# Designing an antibody Fv against a helix-turn-helix protein

A glutamate at the end of a helix, just ahead of a leucine and a proline, marks the site examined here on a helix-turn-helix domain-containing protein from Enterobacteriaceae. The binder is an antibody Fv. All structures and outcomes come from prediction rather than measurement, and real binding may differ.

Target sequence: MAASPDIIKNNLEAIWELPENERSQISVFKFILSRSSISRSSLNKVLKDLNDGGYINIHRGKLLNIKNLPLKY

Starting design: VH: QVHLEESGGGLVKPGGSLRLSCVASGFTFSDHFMSWIRQAPGKGLEWLSYIGRTGRFISNADSMKGRFTISRDNARSSLYLQVHSLRVEDTAVYYCARLDFFPETAVIVPRHWGQGTLVTVSS VL: QSALTQPPSASGTPGQRVTISCSGSSSDTGIQSVHWYQQLPGTAPKLLIYSNSNRPSGVPDRFSGSRSGTSASLAISGLRSEDEADYYCAALDSSGTYTVFGTGTKVTVL

Modelled complex:
Amino acid sequence: MAASPDIIKNNLEAIWELPENERSQISVFKFILSRSSISRSSLNKVLKDLNDGGYINIHRGKLLNIKNLPLKY
Amino acid sequence: QVHLEESGGGLVKPGGSLRLSCVASGFTFSDHFMSWIRQAPGKGLEWLSYIGRTGRFISNADSMKGRFTISRDNARSSLYLQVHSLRVEDTAVYYCARLDFFPETAVIVPRHWGQGTLVTVSS
Amino acid sequence: QSALTQPPSASGTPGQRVTISCSGSSSDTGIQSVHWYQQLPGTAPKLLIYSNSNRPSGVPDRFSGSRSGTSASLAISGLRSEDEADYYCAALDSSGTYTVFGTGTKVTVL
């Protein structure tokens, strides 16, 4: 099983690859929890770390930007 | 009308290579995730790979093991699968599929499929 | 990677209801959002059900899907001869990254 940060990274990149009008309709949190078995607490921790590190920008649950998301986390 | 037409299959010896192509029409190709799925004769479906609309996101099955490479050319509305080091067990019909996004359930699933192109690996 | 388990075959007479099960290897694998495909002989698969129970436009309401626990089910009510086909379930693995298909069920109309 892939590590939790790798699961979250792959799903964030999948969200980013949707057209903007589709991306704007989804909560990052809901999207990742509904399609993977990652725990809510693990998801929260990794998203916070990525946001604090400047790799993503999430506002009111929506993914606004991804910057230099590393291939290895 | 959504149309996907695969090509590039054929007979090849073990160790050989092929490049499979899928030409899309009837929709905005660059708005969609695309996928390759294969089916060995008399067997079930096997997902191989999918690629996001810009090509930045790629997800590959373990069965590809670095021998298969998915790519897309949005200017030509085309999806590709480069297959190397072919083995007899790679014999299958290879399908190109367009994934649709269903916002109520937040899923991206293969919905529109081409007719497939047959790859036969035989010595 | 493991496949989702389906019975290899199912059968019924015209007008009957046929059900097909789909199960993962554990409660944490691939069963959260299950899709179903019909493959008529010699043709590409057709999406019948997405996200457990939703029918895309153009799919008759005699096809229905459900999920309970680690298992999903496709039901075909009012069975017709044109329903004779192979049926596959599909889901994402527990990472949400890889698609896994079921082993397939051949439905025969007697």
């Amino acid at each position: 099983m892939a590590a939790s940060p790798d699961i979250i990274k792959n799903n964030l990149e999948a969200i980013w690859e949707l057209p903007e009008n589709e991306r704007s309709q989804i909560s990052v949190f809901k999207f990742i929890l509904s399609r993977s078995s990652i725990s809510r607490s693990s998801l929260n921790k990794v998203l916070k770390d990525l946001n604090d590190g400047g790799y993503i920008n999430i506002h009111r649950g929506k993914l606004l930007n991804i910057k230099n998301l590393p291939l290895k986390y | 009308q959504v149309h996907l037409e695969e090509s590039g299959g054929g007979l090849v010896k073990p160790g050989g290579s092929l490049r499979l192509s899928c030409v899309a029409s009837g929709f905005t190709f660059s708005d969609h995730f695309m996928s390759w799925i294969r089916q060995a004769p008399g067997k079930g479906l096997e997902w191989l790979s999918y690629i996001g609309r810009t090509g930045r996101f790629i997800s590959n099955a373990d069965s590809m093991k670095g021998r298969f490479t998915i790519s897309r050319d949005n200017a030509r509305s085309s999806l590709y699968l480069q297959v190397h080091s072919l083995r007899v067990e790679d014999t299958a019909v290879y399908y190109c599929a367009r994934l649709d996004f269903f916002p109520e359930t937040a899923v991206i699933v293969p919905r529109h499929w081409g007719q497939g192109t047959l790859v036969t690996v035989s010595s | 990677q493991s496949a989702l388990t389906q019975p290899p075959s199912a059968s019924g007479t015209p007008g009957q209801r046929v059900t097909i099960s789909c199960s993962g290897s554990s409660s944490d694998t691939g069963i959260q959002s299950v899709h179903w495909y019909q493959q008529l002989p010699g043709t590409a698969p057709k999406l019948l059900i997405y996200s457990n129970s939703n029918r895309p436009s153009g799919v008759p309401d005699r096809f229905s899907g459900s999920r309970s626990g680690t298992s999903a089910s496709l039901a075909i009510s009012g069975l017709r001869s044109e329903d004779e086909a192979d049926y596959y379930c599909a889901a994402l693995d527990s990472s949400g990254t890889y698609t896994v298909f079921g082993t397939g069920t051949k439905v025969t109309v007697l």

Binder residues carry the prefix H: or L: for the heavy or light chain, and target residues carry none. Numbering runs sequentially along each chain rather than following an antibody scheme.

At the start, the heavy chain covers A14, E17, L18 and P19 and reaches across to F31. The light chain meets R35, S37 and the target's N-terminal stretch. Each round makes one replacement in the running best and is compared with it.

## CDR-H2 and the light-chain loops

In round 1, the H:R53Y variant is predicted to bind the target far worse and is dropped. In CDR-H2, H:R53 lies against E17 and P19, with hydrogen bonds from its backbone to E17 and from its side chain to the E17 backbone. With tyrosine, no reliable binding arrangement emerges. A rigid ring probably cannot reproduce the reach and hydrogen bonding of arginine, which seem to outweigh any repulsion from the nearby R23.

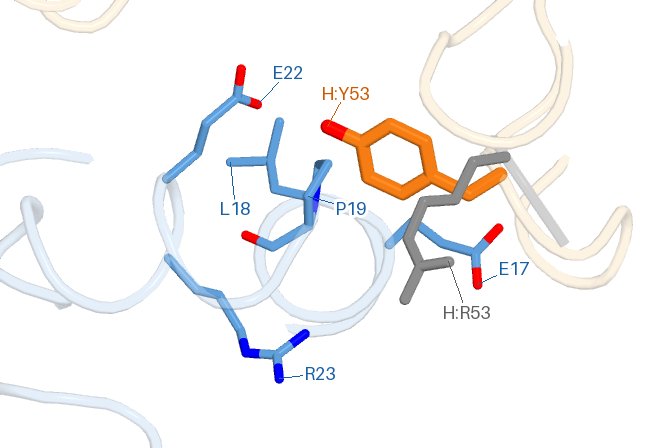
H:R53Y is overlaid on the earlier design's pose near E17, L18, P19, E22 and R23, with the old side chain gray, the new one orange and target residues blue. In every panel, a dashed line is a polar contact in that particular model; the text goes by what most predictions agree on, which may be fewer bonds.

In round 2, the L:Q32K replacement enhances predicted affinity and enters the running best. The glutamine in CDR-L1 only grazes the stretch from S34 to S37, whereas lysine donates hydrogen bonds to the backbone of L33 and S36. H:R53 also comes to rest against L18. Backbone carbonyls at the end of a helix often lack partners, so a long, positively charged side chain plausibly suits this spot.

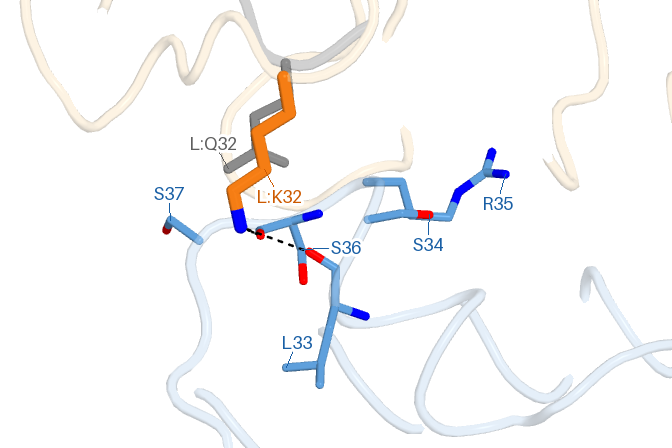
L:Q32K is shown beside target residues L33 through S37.

In round 3, L:L92D leaves the modelled hold on the target about as it was, and leucine stays. In CDR-L3, aspartate trades the leucine's packing against R35 for a salt bridge with it. In the heavy chain, H:E104 gains a backbone hydrogen bond to K30, and H:A106 meets K30 and F31. The ion pair may only repay the lost packing and the cost of stripping water from the charges.

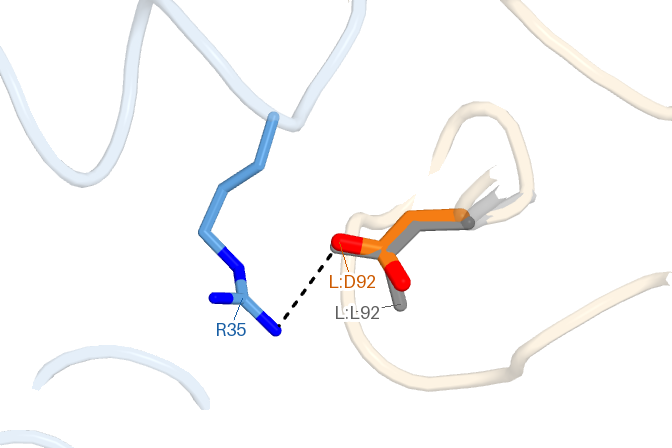
L:L92D is shown with target residue R35.

For L:S95M in round 4, the model expects binding to fall, and serine is retained. L:S95 sits against I7 and hydrogen bonds through its backbone to N11. Methionine touches A2 and I7 but loses the N11 bond. The backbone bonds from L:G96 to R35 and from H:G55 to E17 also disappear, although H:E104 gains one to K30. The larger side chain probably pushes CDR-L3 out of position.

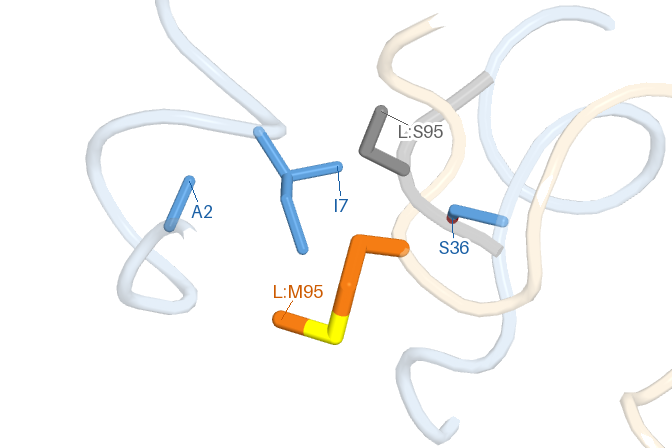
L:S95M is shown near A2, I7 and S36.

## The heavy chain around E17 and L18

With H:I108L in round 5, the binder is predicted to bind much as before, and isoleucine remains. This CDR-H3 residue spans L18 and F31, while leucine reaches only L18. H:R53 also loses touch with L18, but H:A106 moves against F31 and H:E104 bonds to K30. The hydrophobic patch appears to accept either isomer, perhaps because neighboring residues compensate.

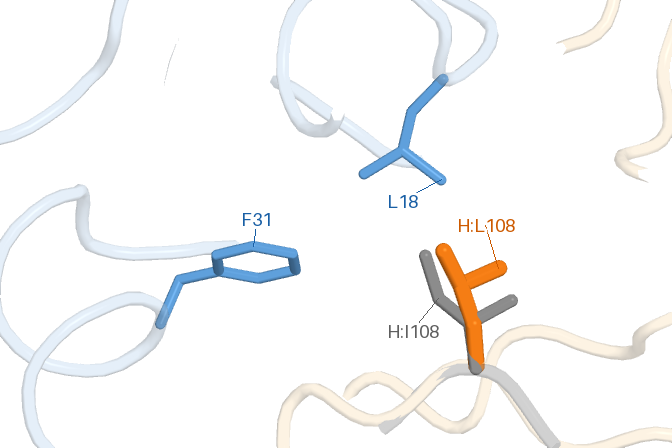
H:I108L is shown with L18 and F31.

Round 6 tests H:F33L: predicted binding goes down sharply, and the replacement is discarded. The phenylalanine of CDR-H1 lies across A14, E17 and L18, and without it the model cannot place the binder with confidence. Leucine is also hydrophobic, so the ring's size and flat shape are the likely requirement. The small side chain of A14 leaves room for such a ring against the helix.

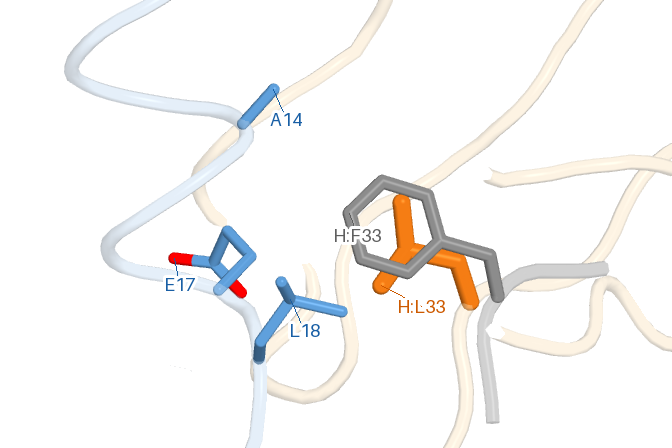
H:F33L is shown against A14, E17 and L18.

In round 7, the H:G55Y variant brings no predicted gain or loss and is set aside. The glycine in CDR-H2 offers a backbone hydrogen bond to E17, while tyrosine makes no consistent target contact. Packing of H:R53 on L18 and of H:T54 on E17 is lost too. The other bonds from this loop to E17 may be enough to absorb these changes.

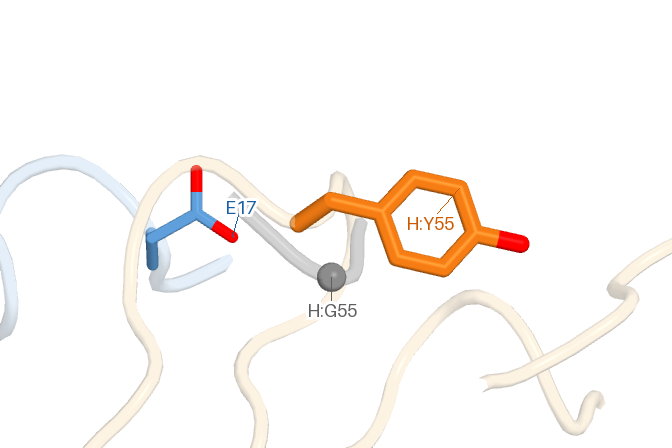
H:G55Y is shown near E17.

## The CDR3 loops

In round 8, the L:S95L replacement reduces predicted affinity, so serine stays. Leucine reaches M1, A2 and I7, while the heavy chain adds contacts from H:P103 to Q25, H:E104 to K30 and H:A106 to F31. As with methionine, however, the bond to N11 and the bond from L:G96 to R35 are both lost. The shared pattern suggests that the backbone placement of CDR-L3 is worth more than extra hydrophobic contact with the target's N-terminus.

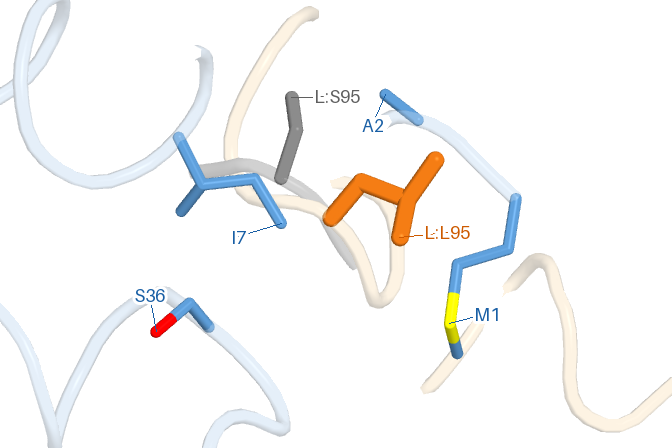
L:S95L is shown near M1, A2, I7 and S36.

In round 9, H:A106L makes the modelled hold tighter and joins the running best. The alanine in CDR-H3 barely reaches F31 and R35. Leucine nestles against K30 and F31, and its backbone hydrogen bonds to R35. The aromatic ring and the aliphatic stem of the lysine offer a nonpolar surface, and covering it may account for the gain in this design.

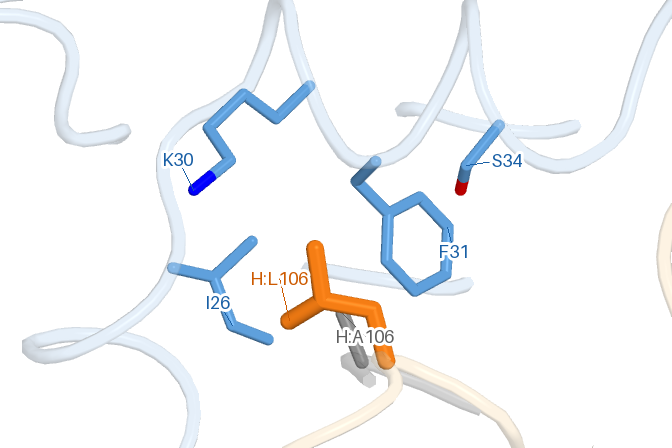
H:A106L is shown with I26, K30, F31 and S34.

## The light-chain edge

For L:G30R in round 10, the model expects binding to hold steady, and glycine is kept. Neither residue makes lasting contact with the target from this part of CDR-L1. The added charge probably stays in solvent.

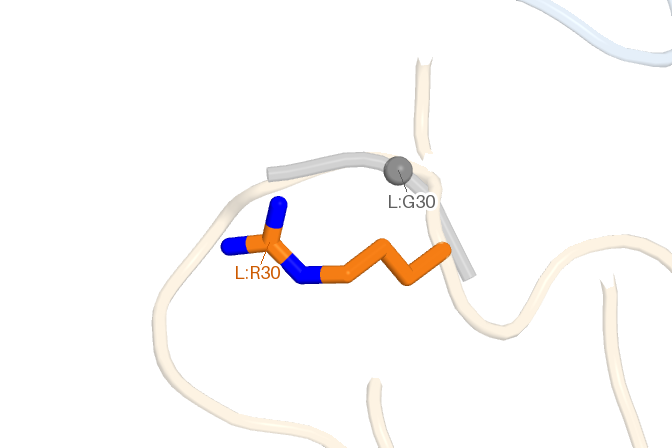
L:G30R is shown with no target residue close enough to be drawn.

With L:K32R in round 11, the binder is expected to bind about as tightly as before, and lysine remains. Arginine gives up the hydrogen bonds to the L33 and S36 backbone and leans on R35 instead. Those particular bonds therefore seem replaceable. A long basic side chain may be what the position favors, with more than one way to settle against the helix end.

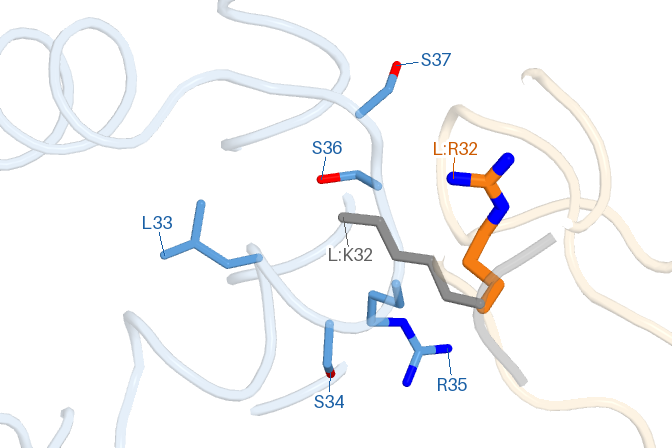
L:K32R is shown beside target residues L33 through S37.

Round 12 tests L:Y98K: predicted binding goes up, and the variant becomes the running best. Neither tyrosine nor lysine at this CDR-L3 position touches the target consistently, and the only contact change is that L:S95 leaves I7. The contacts do not explain the gain. An indirect effect on loop shape or overall charge is possible.

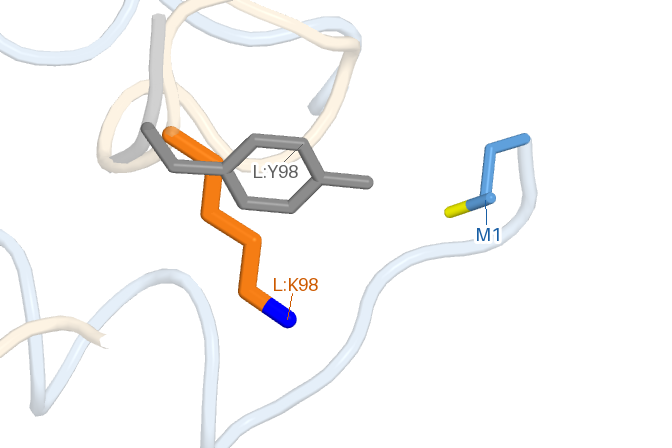
L:Y98K is shown with target residue M1.

## Contacts with F31, P19 and R35

In round 13, the H:L106A variant shows no clear predicted gain or loss, and leucine is retained. Restoring alanine removes the packing on K30 and F31 and the backbone bond to R35, leaving only glancing contact. This qualifies round 9, where the opposite replacement improves the prediction. The design now includes L:K98, so the benefit of leucine may depend on its surroundings, or may be less secure than that round suggests.

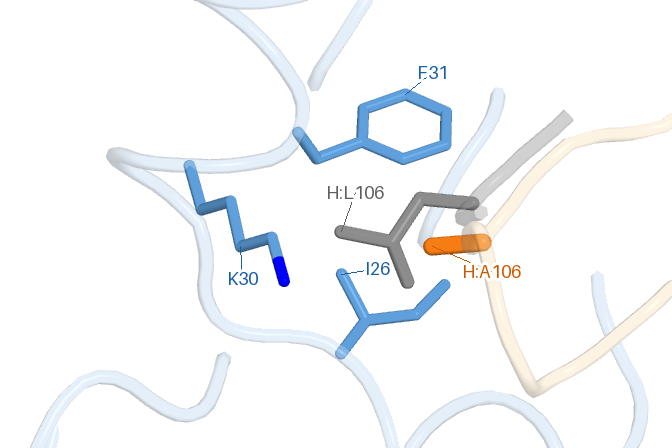
H:L106A is shown with I26, K30 and F31.

In round 14, the H:D31N replacement is about neutral for predicted affinity and is not adopted. Both residues rest on P19 from CDR-H1, and in the variant H:L106 also touches I26. Aspartate and asparagine are close in shape, so this contact apparently does not depend on negative charge.

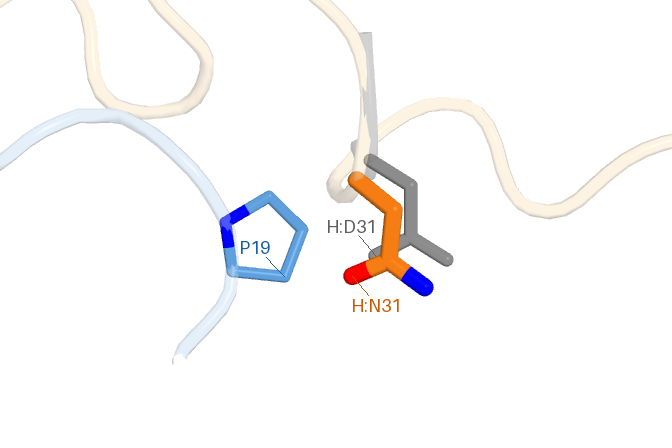
H:D31N is shown against P19.

In round 15, L:L92G leaves the modelled hold essentially unchanged, and leucine stays. Glycine gives up the packing on R35, while L:K32 picks up contact with S34. Since both aspartate and glycine can stand in for leucine, this side chain probably contributes little.

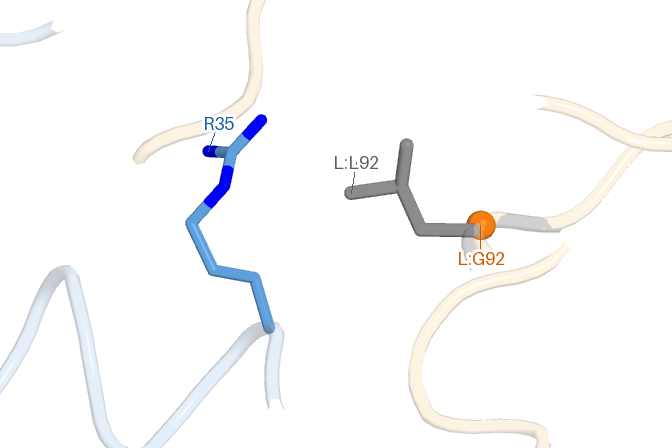
L:L92G is shown with R35.

## The complex and its requirements

The best design overall carries L:Q32K, H:A106L and L:Y98K. It is predicted to bind far better than the starting design, and its interface is modelled with confidence.

Final design: VH: QVHLEESGGGLVKPGGSLRLSCVASGFTFSDHFMSWIRQAPGKGLEWLSYIGRTGRFISNADSMKGRFTISRDNARSSLYLQVHSLRVEDTAVYYCARLDFFPETLVIVPRHWGQGTLVTVSS VL: QSALTQPPSASGTPGQRVTISCSGSSSDTGIKSVHWYQQLPGTAPKLLIYSNSNRPSGVPDRFSGSRSGTSASLAISGLRSEDEADYYCAALDSSGTKTVFGTGTKVTVL

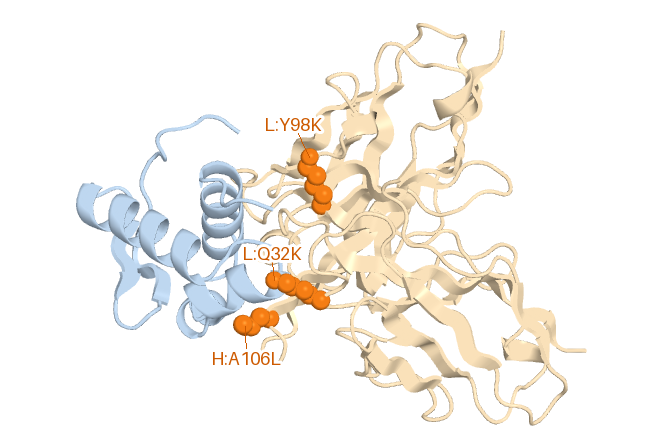
The whole final complex is shown with the target pale blue, the binder pale orange and the side chains that differ from the start as orange spheres.

The predictions favor a heavy chain anchored around E17, with an aromatic ring at H:F33 and a long hydrogen-bond donor at H:R53. Leucine at the former and tyrosine at the latter are the most damaging replacements tested. The CDR-H2 backbone from H:R53 to H:F57 surrounds E17 with hydrogen bonds, and H:R56 forms a salt bridge with E13, although no round tests that side chain.

Next to this anchor, L18, I26 and F31 form a patch covered by the hydrophobic residues H:F101, H:L106 and H:I108. Isoleucine and leucine fare alike at H:108, while the predicted advantage of leucine over alanine at H:106 appears in only one of the backgrounds tried.

On the light chain, the predictions favor lysine or arginine at L:32, beside the helix end at L33 to S36, and lysine over tyrosine at L:98 for reasons that remain unclear. Little is gained from the replacements tried at L:30, L:92, H:31 and H:55, even when one adds a salt bridge to R35. The predictions favor keeping the small serine at L:95 and avoiding bulky hydrophobic residues there, which cost CDR-L3 its backbone bonds to N11 and R35.